# A nanobody against the hydrophobic face of MntA

The nanobody covers a largely hydrophobic surface of the protein adenylyltransferase MntA from Thermococcus cleftensis, where leucine, isoleucine and phenylalanine side chains on a helix lie beside a strand and neighboring loops.

Target sequence: MAMLTLEEIESILTAHKKELRERFGVREIGVFGSYVRGEAKEDSDVDILVDFEEIPSLLKFIELEEYLEALLGLRVDLVMKSSLKSGIAKTVLREVVYV

Starting nanobody: QVQLVESGGGLVQPGGSLRLSCAASGFDSDIDYIYEMGWFRQAPGQGLEAVAAIKLSDGATYYADSVKGRFTISRDNSKNTLYLQMNSLRAEDTAVYYCAAYILSRGSGYSGGVYWGQGTLVTVSS

This is the structural model for those sequences.
Amino acid sequence: MAMLTLEEIESILTAHKKELRERFGVREIGVFGSYVRGEAKEDSDVDILVDFEEIPSLLKFIELEEYLEALLGLRVDLVMKSSLKSGIAKTVLREVVYV
Amino acid sequence: QVQLVESGGGLVQPGGSLRLSCAASGFDSDIDYIYEMGWFRQAPGQGLEAVAAIKLSDGATYYADSVKGRFTISRDNSKNTLYLQMNSLRAEDTAVYYCAAYILSRGSGYSGGVYWGQGTLVTVSS
């Protein structure tokens, strides 16, 4: 399976922002990590930063992660903005590309 | 490093009972907390099914319709351990059972999300 570029990932997420908001309560969504830094390999997860209107249930969070994996055809590491630890928060927030 | 370890699976006859356990460790209790835990299962050739979940803050529970009245989810906060009591087992309950923990961080930093155990096999067969 071919990797996606950052621009392709952004395009797919943008095209689905309405469903992300309405079905999953997503307020903000962005990409960070290896795909943004140009360091992604074939086996790299896509690191996605998300913020919600309200903290979702366990079932809904897993459903969202699976939804994103289906959209992108890639493994997704879904991270809540509110859960970023101080040790890496500056780096993540500086590099994140919001859609 | 967050670890979830399931135990208690095995072979049991229809109508029997099993109790699954899931021990959570490897998170920083000063800033991380378990928001919700749950049990999921995957039968051969099938997708992942949510079985039961419990919010640790208020004890609110969820059960799949297929297990209501037969399965009971519970926890022991002093040990960070989740349980699933499975009664009146049926052949269709045969699956690998996975524990999941939804862990949140109170401060800035990377740690939030869902963590999975390796699974424990439950086989219900005569």

All structures and binding effects described here are computed, not measured. Each step edits the parent sequence, meaning the best design so far. Numbering is sequential along each chain, and residues are the nanobody's unless marked as the target's.

## CDR1 and CDR3 at the helix

Problem 1: What does Y35L/Y102I, replacing tyrosines in CDR1 and CDR3, do?

Solution: Predicted binding is about unchanged, and the parent sequence stays. L35 only grazes target I55, where Y35 packs. I102 keeps target L58, F61 and M80 but loses target I55, P56 and S57, including a hydrogen bond. New contacts, A100 with target L58 and S105 with target K85, may compensate.

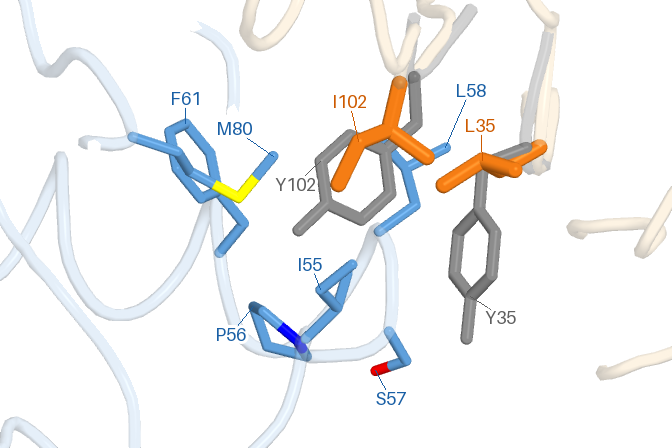
Y35L/Y102I near target I55, L58 and F61, with old side chains gray, new ones orange and target residues blue. Only one of the repeated predictions is pictured each time, with dashes for its possible hydrogen bonds; some don't hold up in repeat predictions, and the text doesn't count them.

Problem 2: How does E36D in CDR1 fare?

Solution: It is computed to be slightly favorable and enters the parent sequence. Both acids pack against target L58 and hydrogen-bond to its backbone, so the shorter aspartate may make that bond with less flexibility to lose. Meanwhile, A50 loses target L59 and Y102 loses target P56.

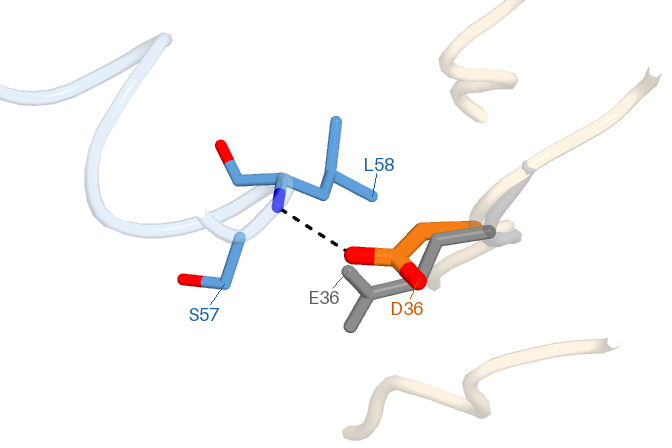
E36D beside target S57 and L58.

Problem 3: What follows from L104H in CDR3?

Solution: The edit is predicted to impair binding and is dropped. L104 rests on target I55 and M80, which plausibly suit leucine better than polar histidine. The variant cannot be placed reliably, so its contacts are unknown.

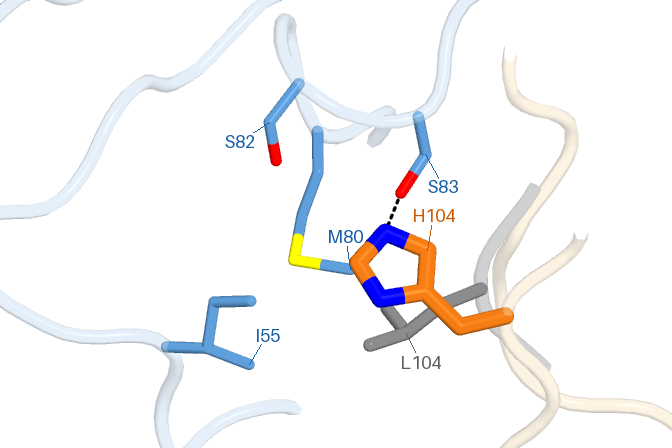
L104H near target I55 and M80.

Problem 4: What is the effect of Y102L/S105R in CDR3?

Solution: The pair is predicted to improve binding and is carried forward. L102 keeps target L58 and F61 while giving up target S57 and M80, and R105, like serine, only brushes the surface. A50 gains target L59 and A100 gains target L58, suggesting a closer fit on the helix, though neither edit can be credited alone.

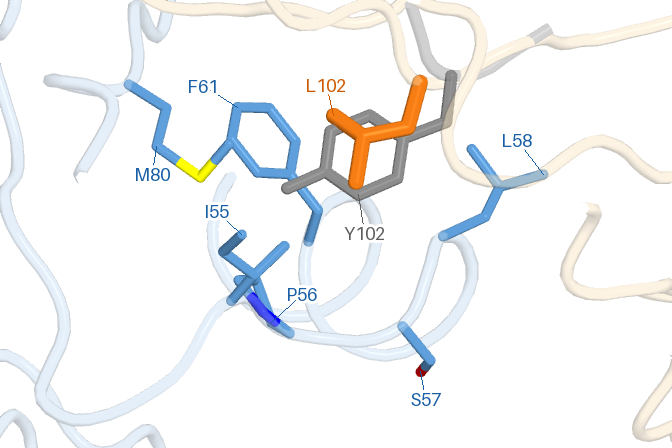
Y102L near target L58, F61 and M80.

## Across the three binding loops

Problem 5: How does D36E/L56I/Y110G, one edit per CDR, compare?

Solution: It is computed to be roughly neutral and is not kept. E36 preserves the bond to the backbone of target L58, position 56 still lacks a steady partner, and G110 only skims target I88. The edited positions thus give up no firm contact.

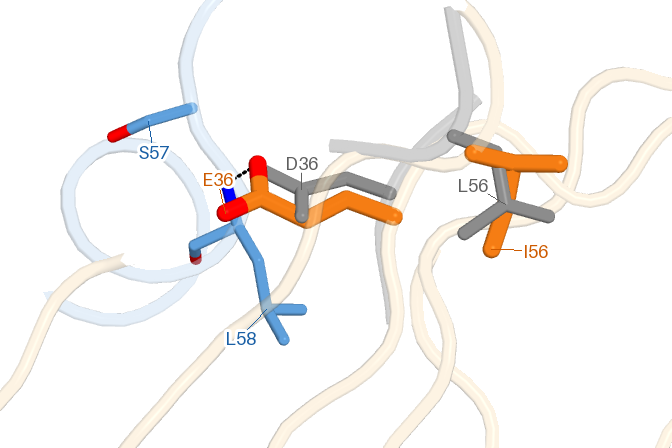
D36E/L56I with target S57 and L58.

Problem 6: What does L104I/S108G/Y110I do in CDR3?

Solution: Computed to be slightly unfavorable, it is set aside. Position 104 trades target I55 for target M80 and S83, I110 gains target I88, and G108 stays marginal. Losing the original leucine packing may outweigh the gains, but the edits cannot be separated.

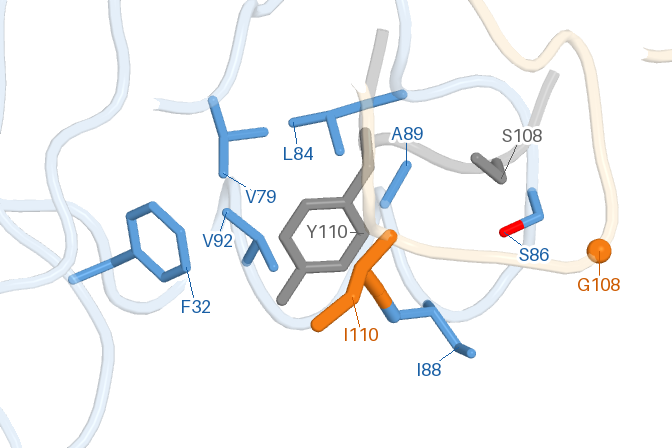
S108G/Y110I near target L84, S86 and I88.

Problem 7: What happens with D36E/L102F/S111P?

Solution: The set is predicted to impair binding slightly, so the parent sequence stands. E36 keeps its hydrogen bond, and F102 adds target I55, P56, S57 and M80. Proline, which cannot donate hydrogen bonds, meets target V79 but loses serine's bonds to the backbone of target M80 and K81, possibly offsetting the extra packing.

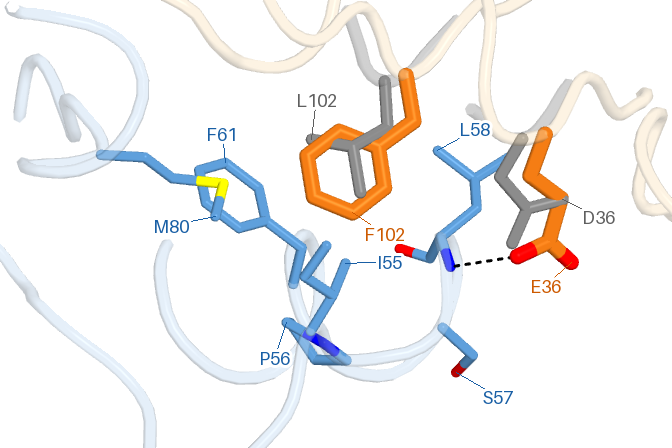
D36E/L102F near target I55, L58 and F61.

Problem 8: How does K55R/R106L/Y110I, in CDR2 and CDR3, fare?

Solution: It is predicted to improve binding greatly and gives the new parent sequence. None of the old residues has a steady contact. In a shifted pose, L106 packs against target L93, while I110 meets target L84 and bonds backbone to backbone with target S82. R55 merely grazes target S57. Matching aliphatic side chains to target leucines probably helps, although the credit belongs to the set.

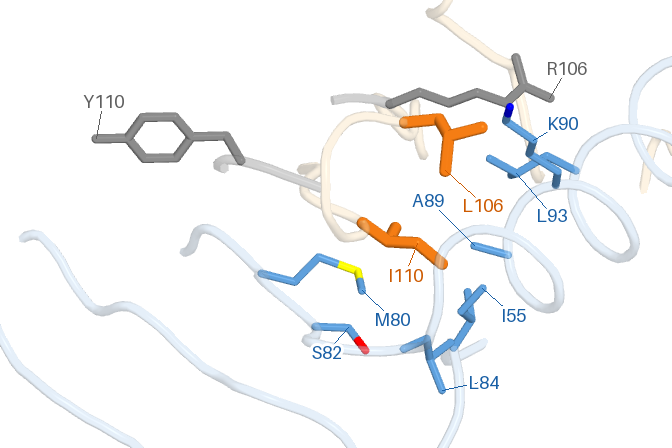
R106L/Y110I near target S82, L84 and L93, with the old binder overlaid on the new pose.

## The strand edge and surrounding loops

Problem 9: What results from M37Y/L106D/G113Y, in CDR1 and CDR3?

Solution: The combination is computed to be unfavorable and is dropped. The pose moves, and Y113 gains target D77 and V79, while position 37 stays peripheral. D106 loses target L93, as might be expected of a charge facing leucine. L102 also loses target L58, and L104 loses target I55.

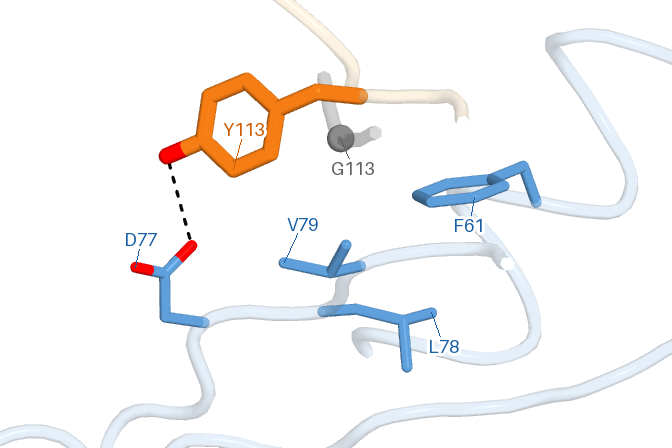
G113Y beside target D77 and V79.

Problem 10: What does Y35M/I110M/G112F do?

Solution: It is predicted to impair binding severely and is discarded. M35 loses target I55, and M110 loses target S82 and L84. In the altered pose, F112 contacts target I55, M80 and S82 but lacks glycine's backbone pairing with target M80. A bulky ring may not fit against the strand.

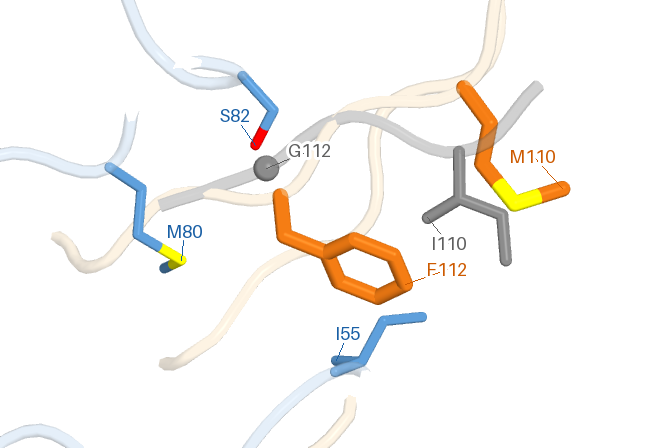
I110M/G112F near target I55, M80 and S82, with the old binder overlaid on the new pose.

Problem 11: How does L56I/I110Y compare?

Solution: This pair is computed to be strongly unfavorable and is not kept. I56 loses a faint contact with target V99. Y110 still pairs with the backbone of target S82 but packs against target I55 instead of target L84, suggesting that backbone bonds alone are not enough.

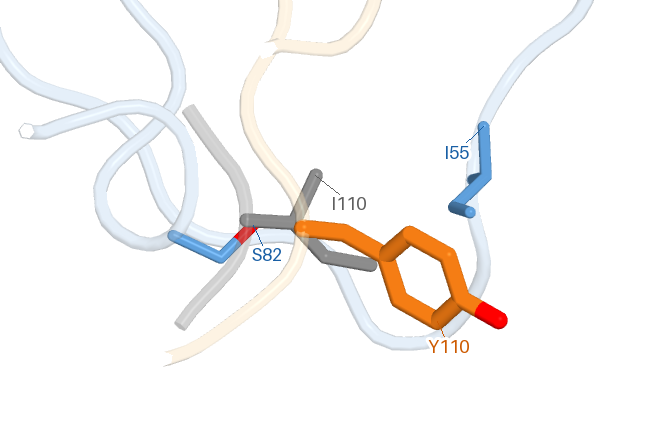
I110Y near target I55 and S82, with the old binder overlaid on the new pose.

Problem 12: What is the effect of D32Y/L106I?

Solution: Predicted to impair binding greatly, it leaves the parent sequence in place. Position 32 in CDR1 has no steady contact either way. The pose shifts, I106 loses target L93, and I110 no longer pairs with target S82. Isoleucine's branching near the backbone may disturb CDR3, but D32Y could also be responsible.

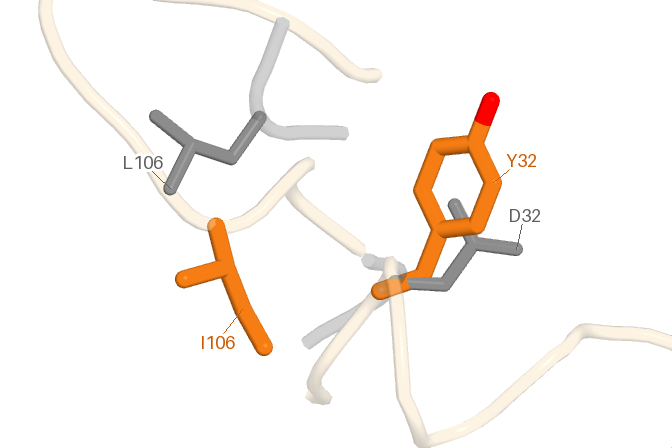
D32Y/L106I, with the old binder overlaid on the new pose.

Problem 13: What happens when Y33F removes a hydroxyl from CDR1?

Solution: The edit is computed to be strongly unfavorable and is dropped. Neither ring steadily touches the target, so direct contacts do not explain this. The pose shifts and I110 loses its bond to target S82, so the hydroxyl may support the loops indirectly.

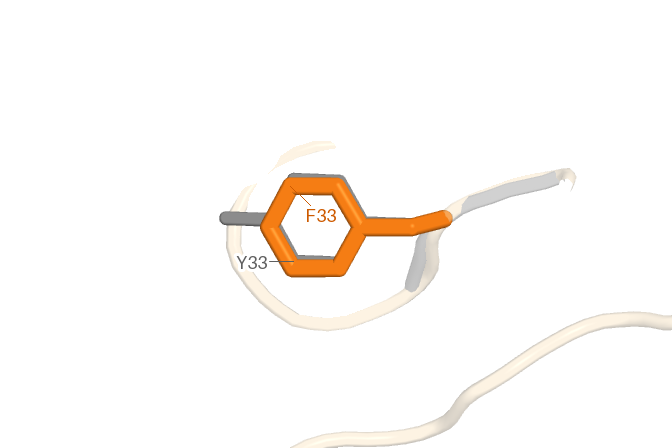
Y33F, with the old binder overlaid on the new pose.

Problem 14: How does I110G fare?

Solution: It is predicted to impair binding, and isoleucine stays. G110 loses target S82 and L84, and as the pose moves, G112 loses its pairing with target M80. The isoleucine side chain probably holds this stretch of backbone against the strand.

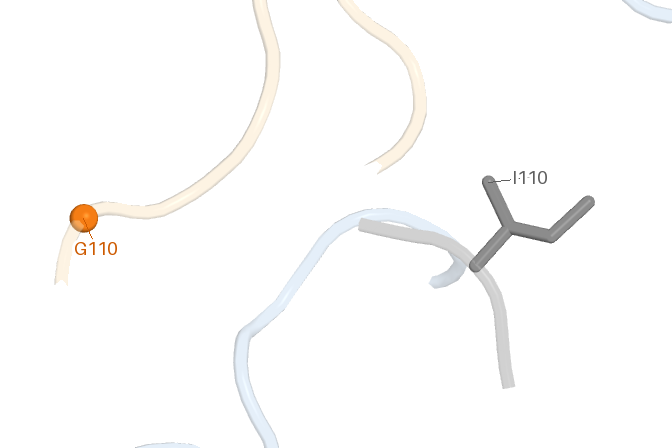
I110G, with the old binder overlaid on the new pose.

Problem 15: What follows from D36E/L56I/I110Y?

Solution: The set is computed to be strongly unfavorable and is not adopted. E36 retains its bond to target L58, and I56 has no steady partner. In a shifted pose, Y110 still bonds to target S82 but leaves target L84 for target E95 and V97, again suggesting that tyrosine fits isoleucine's site poorly.

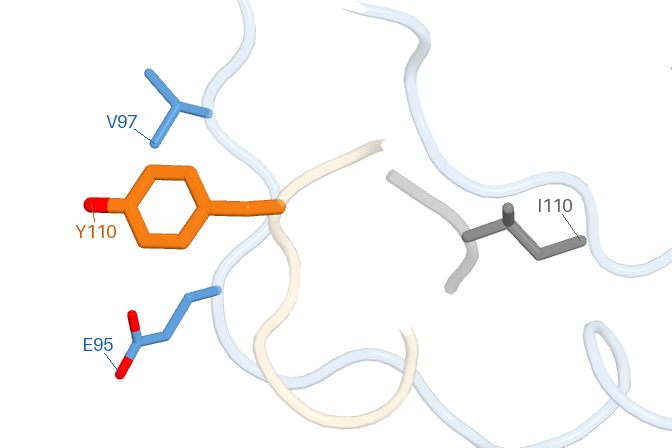
I110Y near target E95 and V97, with the old binder overlaid on the new pose.

## The whole interface

The best design comes from step 8 and carries E36D/K55R/Y102L/S105R/R106L/Y110I. Its interface is modelled with confidence, and it is predicted to bind far better than the start.

Final nanobody: QVQLVESGGGLVQPGGSLRLSCAASGFDSDIDYIYDMGWFRQAPGQGLEAVAAIRLSDGATYYADSVKGRFTISRDNSKNTLYLQMNSLRAEDTAVYYCAALILRLGSGISGGVYWGQGTLVTVSS

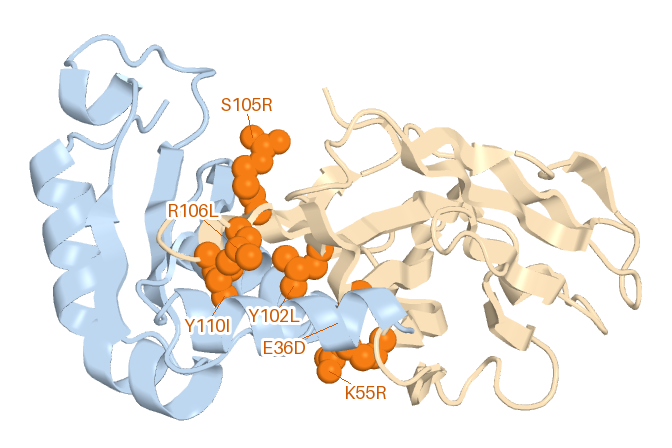
The final complex, with the target pale blue, the binder pale orange and side chains that differ from the start as orange spheres.

The predictions favor hydrophobic cover of target L58, L59, F61 and I62, supplied by F40, A50, Y62, A100, L102, V114 and W116, with Y35 and L104 on target I55. An acid at position 36, with a slight preference for aspartate, bonds to the backbone of target L58. They also favor leucine at 106 against target L93, isoleucine at 110 against target L84, and backbone pairing of I110 and G112 with target S82 and M80.

They disfavor histidine at 104, glycine at 110 and loss of the Y33 hydroxyl. Less certainly, because those edits come in groups, they disfavor replacing L106 or G112 and placing tyrosine or methionine at 110.